# Substitutions in a minibinder against a TfoX N-terminal domain-containing protein

The target is a TfoX N-terminal domain-containing protein from Pseudomonadota.

Target sequence: MLLGPVVPRGMFGGWGFFLDGTMIALVAGEALYLKTDATTRPRFEAAGSEAFVYRSRKGPVAMSYWRAPAGSEADPGAMLPWAELAVAAARRAATRKASRQQR

Starting binder sequence: MSESTRKMREDFLEKMKSDPDFLEKLRKAGVIDDSDVEFARKLVALVKAGKPVDEKKSDEFFDKLYGENGSEAFDILVQQ

The predicted pose of the binder on its target:
């Protein structure tokens, strides 16, 4: 596995899964959600996925974690490309944070 | 209020307790303003004391936090 050590933590009544201090996935209820960003979100949208949402009084608001597509959950080999997208998105976010802190 | 929404609020409050710089990170990112910081500190103090909170103002605060700033506030919450 090329992902490195993944650390679970209890969050949101379920689990957050962290790689190098950045959450790459979360389990809430019975659904697995994977980290996305503007680069990767269209792939999840095209696969028919949906975001983890905060339900405000004005309606649902999407977070940057999108449900693993249904095909990926039924086939262990199918999950890997989606997990790699999540890791890449998390690494881009970590790079932006590090650059901001060096100022 | 849904279970996931309630859990997101609880985790926000837990993050405030575990990271004393959390609110400042949100403020510097432009997610919250000074009045939001003041409200959040008061909210945590009431919760720690087991005292009643203003439910309407709490709803308004969290709807602004997560509703107006979308994933940005959540992303800061879940970063280590």

All structures and outcomes are computed rather than measured, with each effect drawn from a comparison of predicted interfaces.

## 1. Ser4→Glu, Asp63→Gly and Leu77→Phe

With Ser4→Glu, Asp63→Gly and Leu77→Phe, the binder is predicted to bind far more weakly than the starting sequence, which remains the parent sequence. In the parent, Ser4 in helix 1 lies against target Phe52, while in helix 4 Asp63 meets target Ser56 and Arg57, and Leu77 touches target Phe12. The variant cannot be placed reliably on the target, and the effects of the new charge, flexible glycine and larger ring cannot be separated.

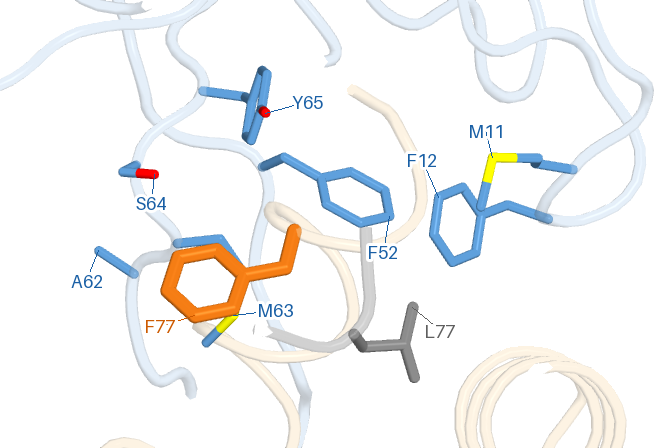
Leu77→Phe overlaid on the parent's pose, with the old side chain gray, the new one orange and target residues, including Met11, Phe12 and Tyr65, blue. Each close-up shows one of several predicted models, with close polar atoms joined by dashes; only those that persist from model to model count as bonds in the text.

## 2. Val78→Met

Val78→Met alone is predicted to impair binding severely. The valine, near the end of helix 4, sits in a hydrophobic patch formed by target Met11, Phe12, Met23 and Tyr65. The variant has no dependable binding geometry. Since methionine is also nonpolar, its longer side chain probably exceeds the available space.

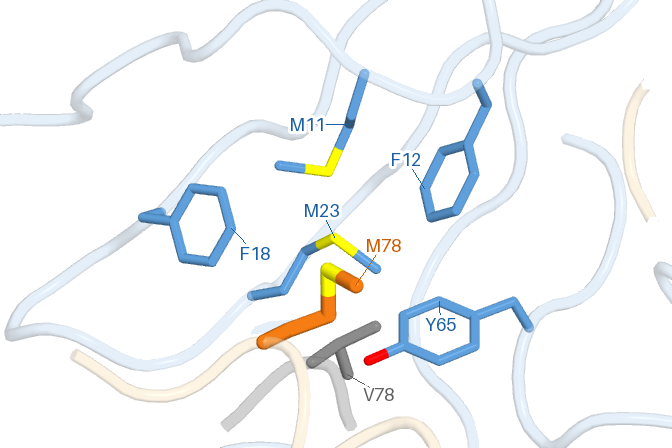
Val78→Met among target Met11, Phe12, Phe18, Met23 and Tyr65.

## 3. Asp11→Glu, Asp63→Ala and Phe74→Tyr

The design combining Asp11→Glu, Asp63→Ala and Phe74→Tyr is predicted to bind much more weakly. In the parent sequence, Asp11 and Asp63 hydrogen-bond to the backbones of target Phe12 and Arg57, respectively, and Phe74 nestles among hydrophobic target side chains. The substitutions lengthen one acid, remove another and add a hydroxyl to the ring. Any could contribute, as the resulting complex is too uncertain to interpret.

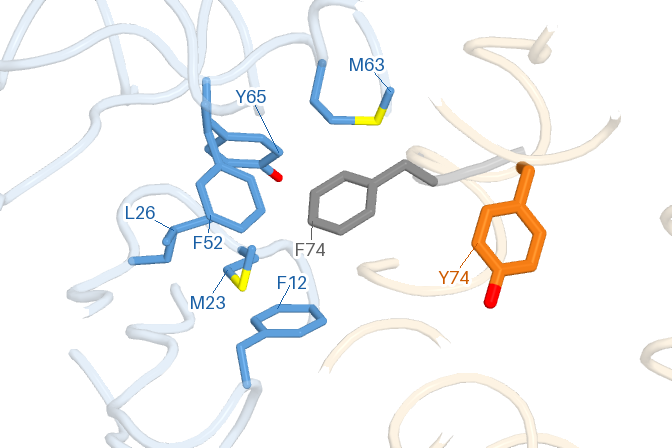
Phe74→Tyr overlaid on the parent's pose, with target Phe12, Met23, Leu26, Phe52, Met63 and Tyr65.

## 4. Phe62→Leu and Gln80→Asn

Together, Phe62→Leu and Gln80→Asn are predicted to impair binding greatly. Phe62 in helix 4 only grazes target Tyr54, whereas the terminal Gln80 rests against target Arg9, Phe18 and Gly21, and its backbone hydrogen-bonds to target Gly21 and Lys97. Smaller side chains might loosen this anchor or the binder's own packing, but no trustworthy pose is available to distinguish these possibilities.

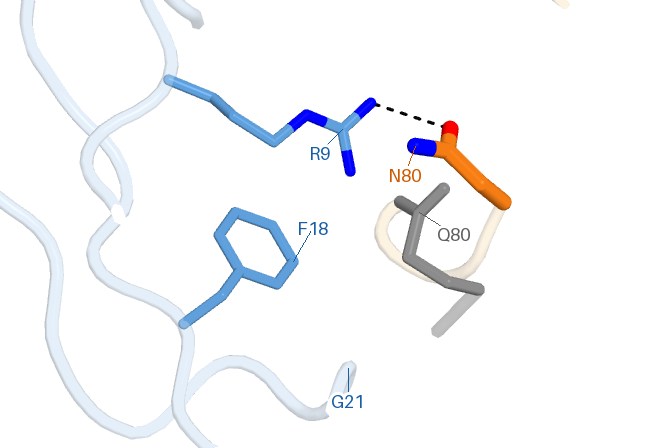
Gln80→Asn beside target Arg9, Phe18 and Gly21.

## 5. Lys42→Glu and Tyr66→Leu

Lys42→Glu with Tyr66→Leu is predicted to improve binding, and this design becomes the parent sequence. Position 42 in helix 3 has no persistent target contact with either residue. Leu66 in helix 4 keeps the tyrosine's contact with target Tyr54, suggesting that a ring is unnecessary here. Binder Ser71 gains a hydrogen bond to the backbone of target Ser64, although some packing elsewhere is lost. Neither substitution can be credited separately.

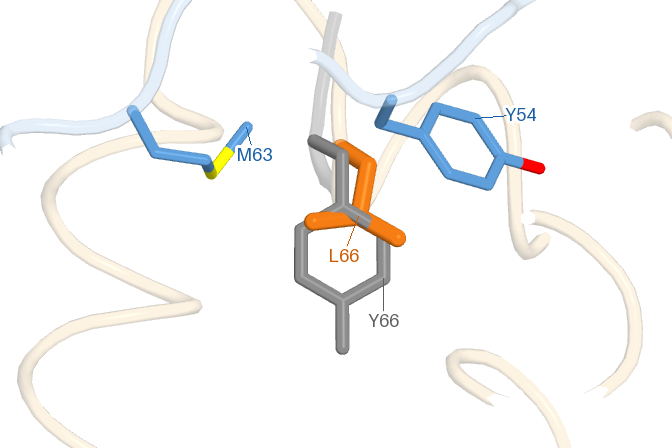
Tyr66→Leu next to target Tyr54 and Met63.

## 6. Leu66→Gln and Asp75→Glu

A design carrying Leu66→Gln and Asp75→Glu is predicted to bind far more weakly than the new parent. There, Leu66 contacts target Tyr54, and Asp75 forms a salt bridge with target Lys35 and a hydrogen bond with target Ser64. The variant's placement is unresolved. A polar amide may suit the aromatic neighbour poorly, or the longer acid may misalign its polar contacts.

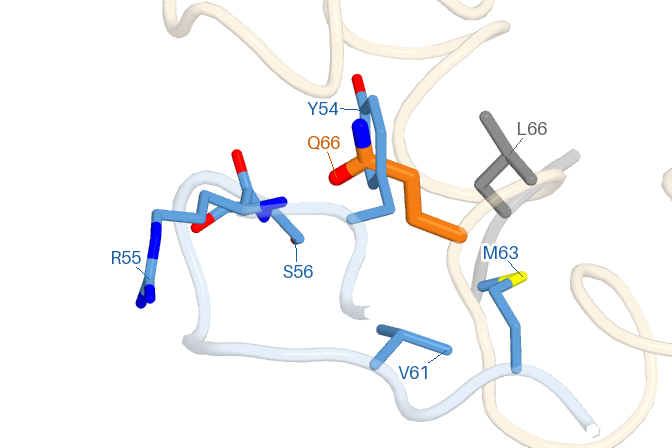
Leu66→Gln overlaid on the parent's pose, near target Tyr54, Val61 and Met63.

## 7. Ser71→Asp

On this parent sequence, Ser71→Asp is predicted to impair binding sharply. The aspartate in helix 4 retains the hydrogen bond to the backbone of target Ser64 and adds further bonding and packing with that residue. However, binder Asp75 loses its own bond to Ser64, while binder Phe74 and Val78 separate from target Phe52 and Phe12, respectively. These losses may outweigh the gains, which include a salt bridge from binder Glu72 to target Arg100.

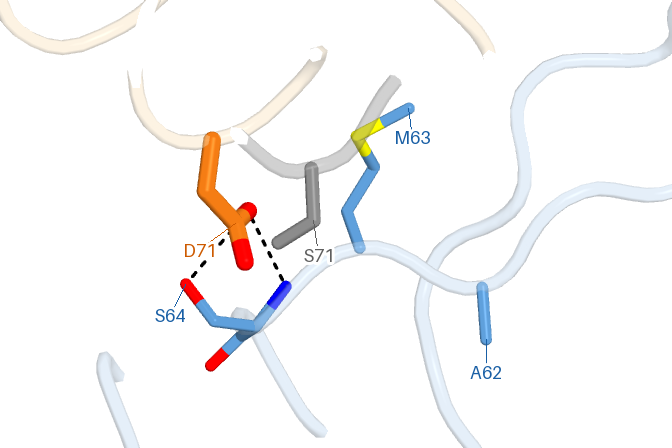
Ser71→Asp alongside target Ala62, Met63 and Ser64.

## 8. Gly70→Phe

The Gly70→Phe design is predicted to bind more weakly. Glycine in helix 4 makes only marginal contact with target Val61 and Met63, whereas the new ring lies against target Tyr54 and Met63. Meanwhile, binder Thr5 and Met8 lose contact with target Tyr54, and Met8 also leaves target Phe52. The added bulk appears to compete with helix 1 for the same surface.

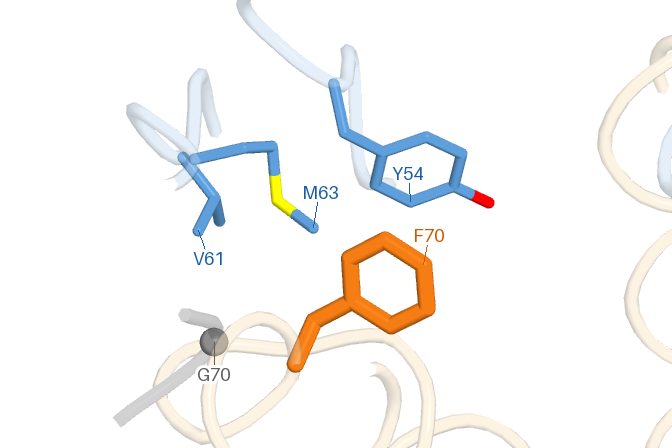
Gly70→Phe with target Tyr54, Val61 and Met63.

## 9. Phe74→Leu

Phe74→Leu leaves predicted binding about the same and is not carried forward. Leucine maintains contact with target Phe12, Met63 and Tyr65 but no longer reaches target Met23, Leu26 or Phe52. Among other shifts, binder Asp63 gains contacts with target Ser56 and Arg57, and binder Glu72 pairs with target Arg100. A smaller hydrophobic side chain thus seems adequate, perhaps helped by these peripheral gains.

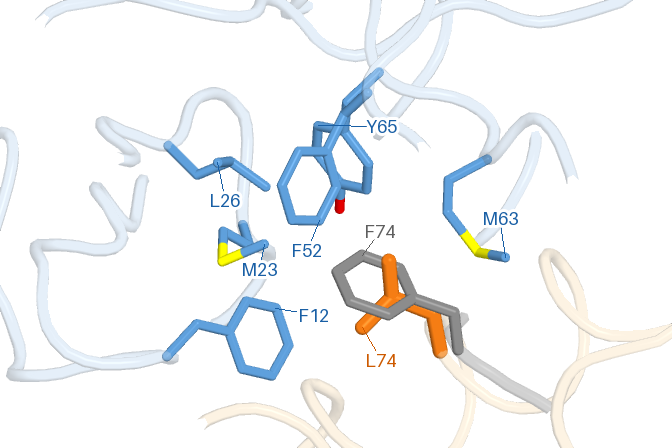
Phe74→Leu among target Phe12, Met23, Leu26, Phe52, Met63 and Tyr65.

## 10. Met8→Leu

Met8→Leu is predicted to impair binding. From helix 1, methionine spans target Phe12, Phe52 and Tyr54. Leucine misses Phe52, and the hydrogen bond between binder Arg9 and target Tyr54 also disappears. The longer, unbranched methionine probably follows this aromatic surface more closely than leucine can.

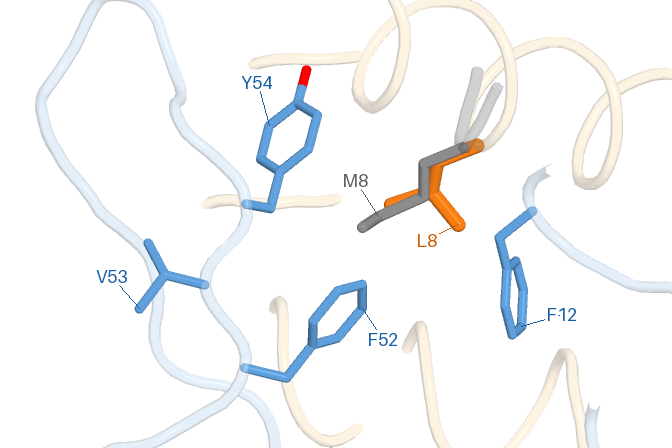
Met8→Leu facing target Phe12, Phe52 and Tyr54.

## 11. Leu66→Phe, Phe74→Tyr and Gln80→Glu

With Leu66→Phe, Phe74→Tyr and Gln80→Glu, the design is predicted to bind about as tightly as the parent sequence, which is retained. Phe66 still meets target Tyr54. Tyr74 keeps target Phe52, Met63 and Tyr65 but loses target Phe12, Met23 and Leu26. Glu80 exchanges a backbone hydrogen bond with target Gly21 for a salt bridge with target Arg9.

The binder's N-terminal end gains contacts, while binder Lys7, Met8 and Asp11 lose interactions with target Phe12, so gains and losses may cancel. Tyr74, also present in design 3, is tolerated in this setting.

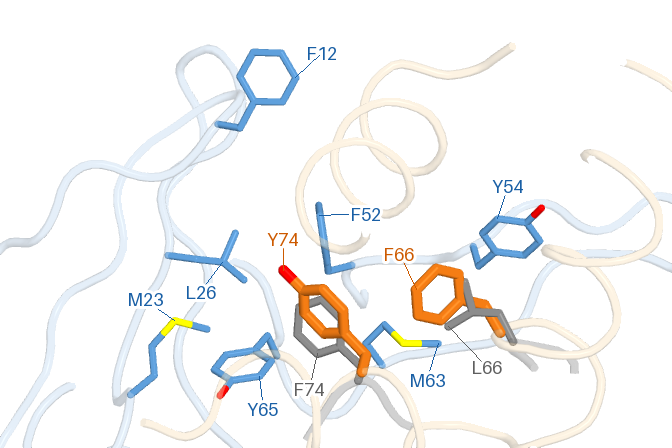
Phe74→Tyr and Leu66→Phe with target Phe12, Phe52, Tyr54, Met63 and Tyr65.

## 12. Ser4→Ile, Phe62→Trp and Val78→Gly

The design with Ser4→Ile, Phe62→Trp and Val78→Gly is predicted to bind more tightly and becomes the parent sequence. Ile4 reaches target Phe52, where serine had no lasting contact, while Trp62 still only brushes target Tyr54. Gly78 gives up valine's packing against target Met11, Phe12 and Met23, and its backbone hydrogen-bonds to target Arg9.

The binder also shifts position. Its own Phe12 now meets target Phe12, Asp59 forms a salt bridge with target Arg57 in place of Asp63, and Ser71 touches target Tyr65. Added hydrophobicity at position 4 and reduced bulk at 78 may favor this arrangement, although no substitution is tested alone.

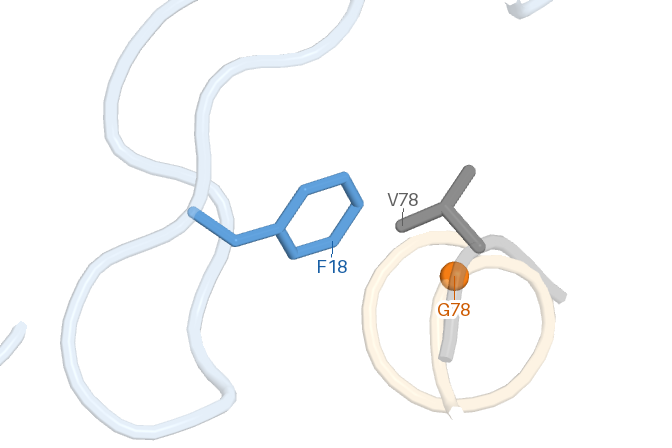
Val78→Gly near target Phe18, with the previous binder superimposed on the new pose.

## 13. Asp11→Ala

With Asp11→Ala, the binder is predicted to bind more weakly. Alanine in helix 1 still touches target Phe12 but cannot accept the hydrogen bond that aspartate receives from that residue's backbone. Losing this bond is the likely cause, and a new one between the backbone of binder Ala29 and target Arg100 apparently does not compensate.

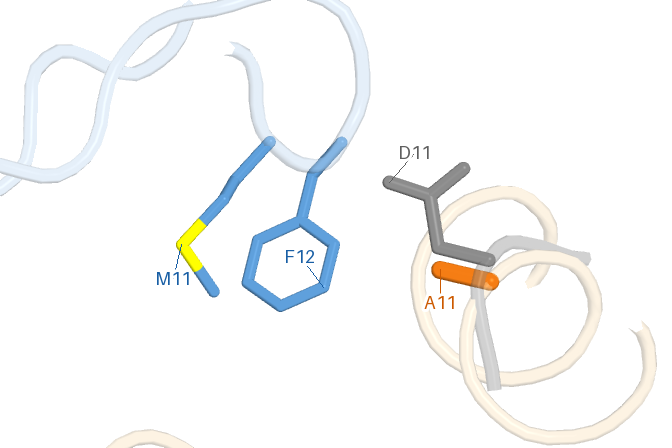
Asp11→Ala beside target Met11 and Phe12.

## 14. Leu77→Phe

Leu77→Phe, now made alone, is predicted to impair binding severely. Both side chains contact target Met11 and Phe12, and the salt bridge with target Arg57 passes from binder Asp59 to Asp63. These contacts do not explain so large an effect. The rigid ring may fit poorly, which would also be consistent with design 1.

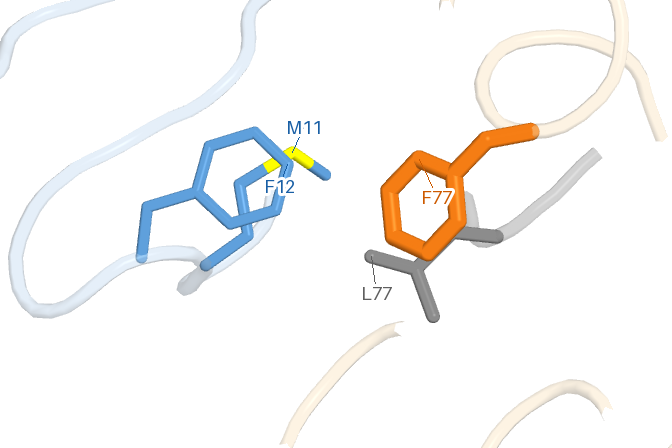
Leu77→Phe against target Met11 and Phe12.

## 15. Ser71→Asp

Applied to the current parent sequence, Ser71→Asp is predicted to improve binding and is carried forward. Serine here touches target Tyr65, whereas aspartate lies against target Ser64 and hydrogen-bonds to both its backbone and side chain. Binder Asp63 gains contacts with target Ser56 and Arg57, while binder Thr5 and Arg9 release target Tyr54.

Aspartate makes the same local contacts in design 7, with the opposite outcome. The pose adopted in design 12 may accommodate it without sacrificing packing such as that between binder Phe74 and target Phe52.

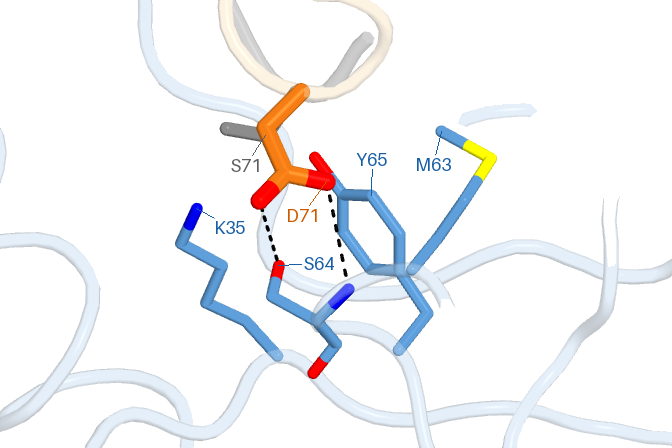
Ser71→Asp with target Lys35, Met63, Ser64 and Tyr65.

## 16. Leu66→Met

Leu66→Met is predicted to leave binding essentially unchanged, so leucine stays. Either side chain rests on target Tyr54. Binder Thr5 and Arg9 regain their contacts with that tyrosine, while binder Asp63 trades several interactions for a hydrogen bond to target Ser56. Position 66 appears to accept nonpolar side chains of different shapes.

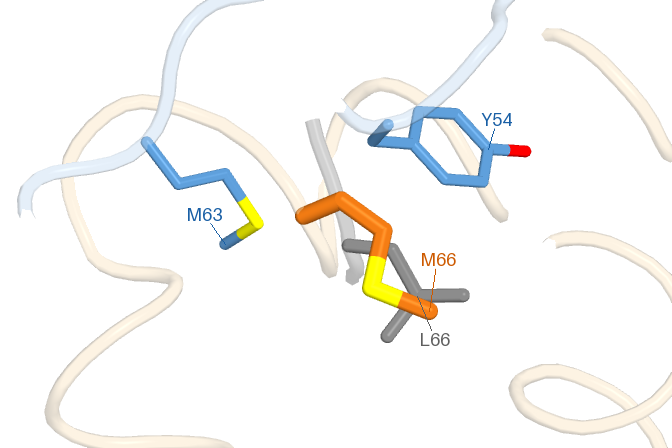
Leu66→Met next to target Tyr54 and Met63.

## 17. Asp11→Gly, Phe12→Tyr and Lys56→Tyr

Combining Asp11→Gly, Phe12→Tyr and Lys56→Tyr gives a design predicted to bind far more weakly, and the parent sequence stands. Gly11 loses both the hydrogen bond and the packing with target Phe12. Binder Tyr12 preserves contact with target Phe12, and position 56 remains at the fringe of target Arg57. Binder Asp63 and Asp71 also lose bonds to the target backbone. Design 13 suggests that position 11 contributes, and glycine may destabilize helix 1, but the other substitutions could matter too.

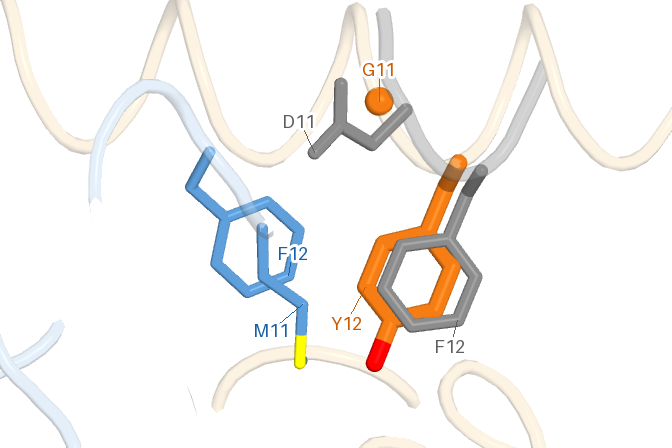
Binder Asp11→Gly and Phe12→Tyr beside target Met11 and Phe12.

## The best design and what the target favors

Design 15 is the best overall and is predicted to bind far more tightly than the starting sequence. It carries Ser4→Ile, Lys42→Glu, Phe62→Trp, Tyr66→Leu, Ser71→Asp and Val78→Gly.

Final binder sequence: MSEITRKMREDFLEKMKSDPDFLEKLRKAGVIDDSDVEFARELVALVKAGKPVDEKKSDEFWDKLLGENGDEAFDILGQQ

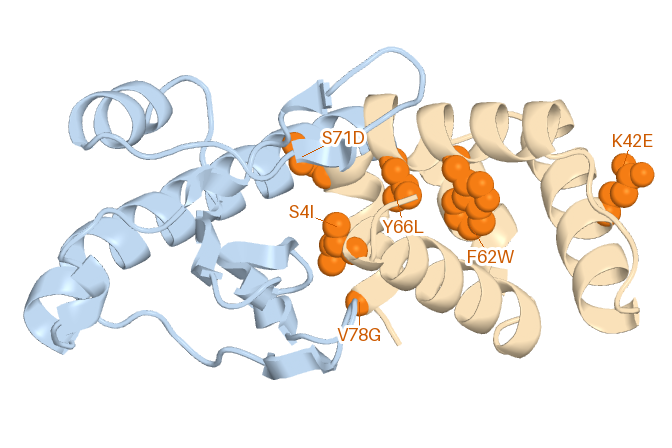
The whole final complex, with the target pale blue, the binder pale orange and side chains that differ from the start shown as orange spheres.

The predictions favor a hydrophobic face built from helices 1 and 4. Binder Ile4, Met8, Phe12, Phe74 and Leu77 cover the surface around target Phe12 and Phe52, and Leu66 covers target Tyr54. Methionine is preferred to leucine at position 8. Leucine and methionine serve similarly at 66, as do phenylalanine and leucine at 74 in the earlier pose. Ile4 and Gly78 are supported only jointly with Trp62.

Around this face, the predictions favor acidic side chains. Binder Asp11 bonds to the backbone of target Phe12, and binder Asp71 to target Ser64, although Asp71 helps only in the shifted pose. Binder Asp59 and Asp63 engage target Arg57, and binder Glu72 pairs with target Arg100.

The predictions disfavor removing the aspartate at position 11 and adding bulk along helix 4 as Phe70, Phe77 or Met78. They favor side chains sized to preserve neighbouring contacts over those that simply offer more hydrophobic surface.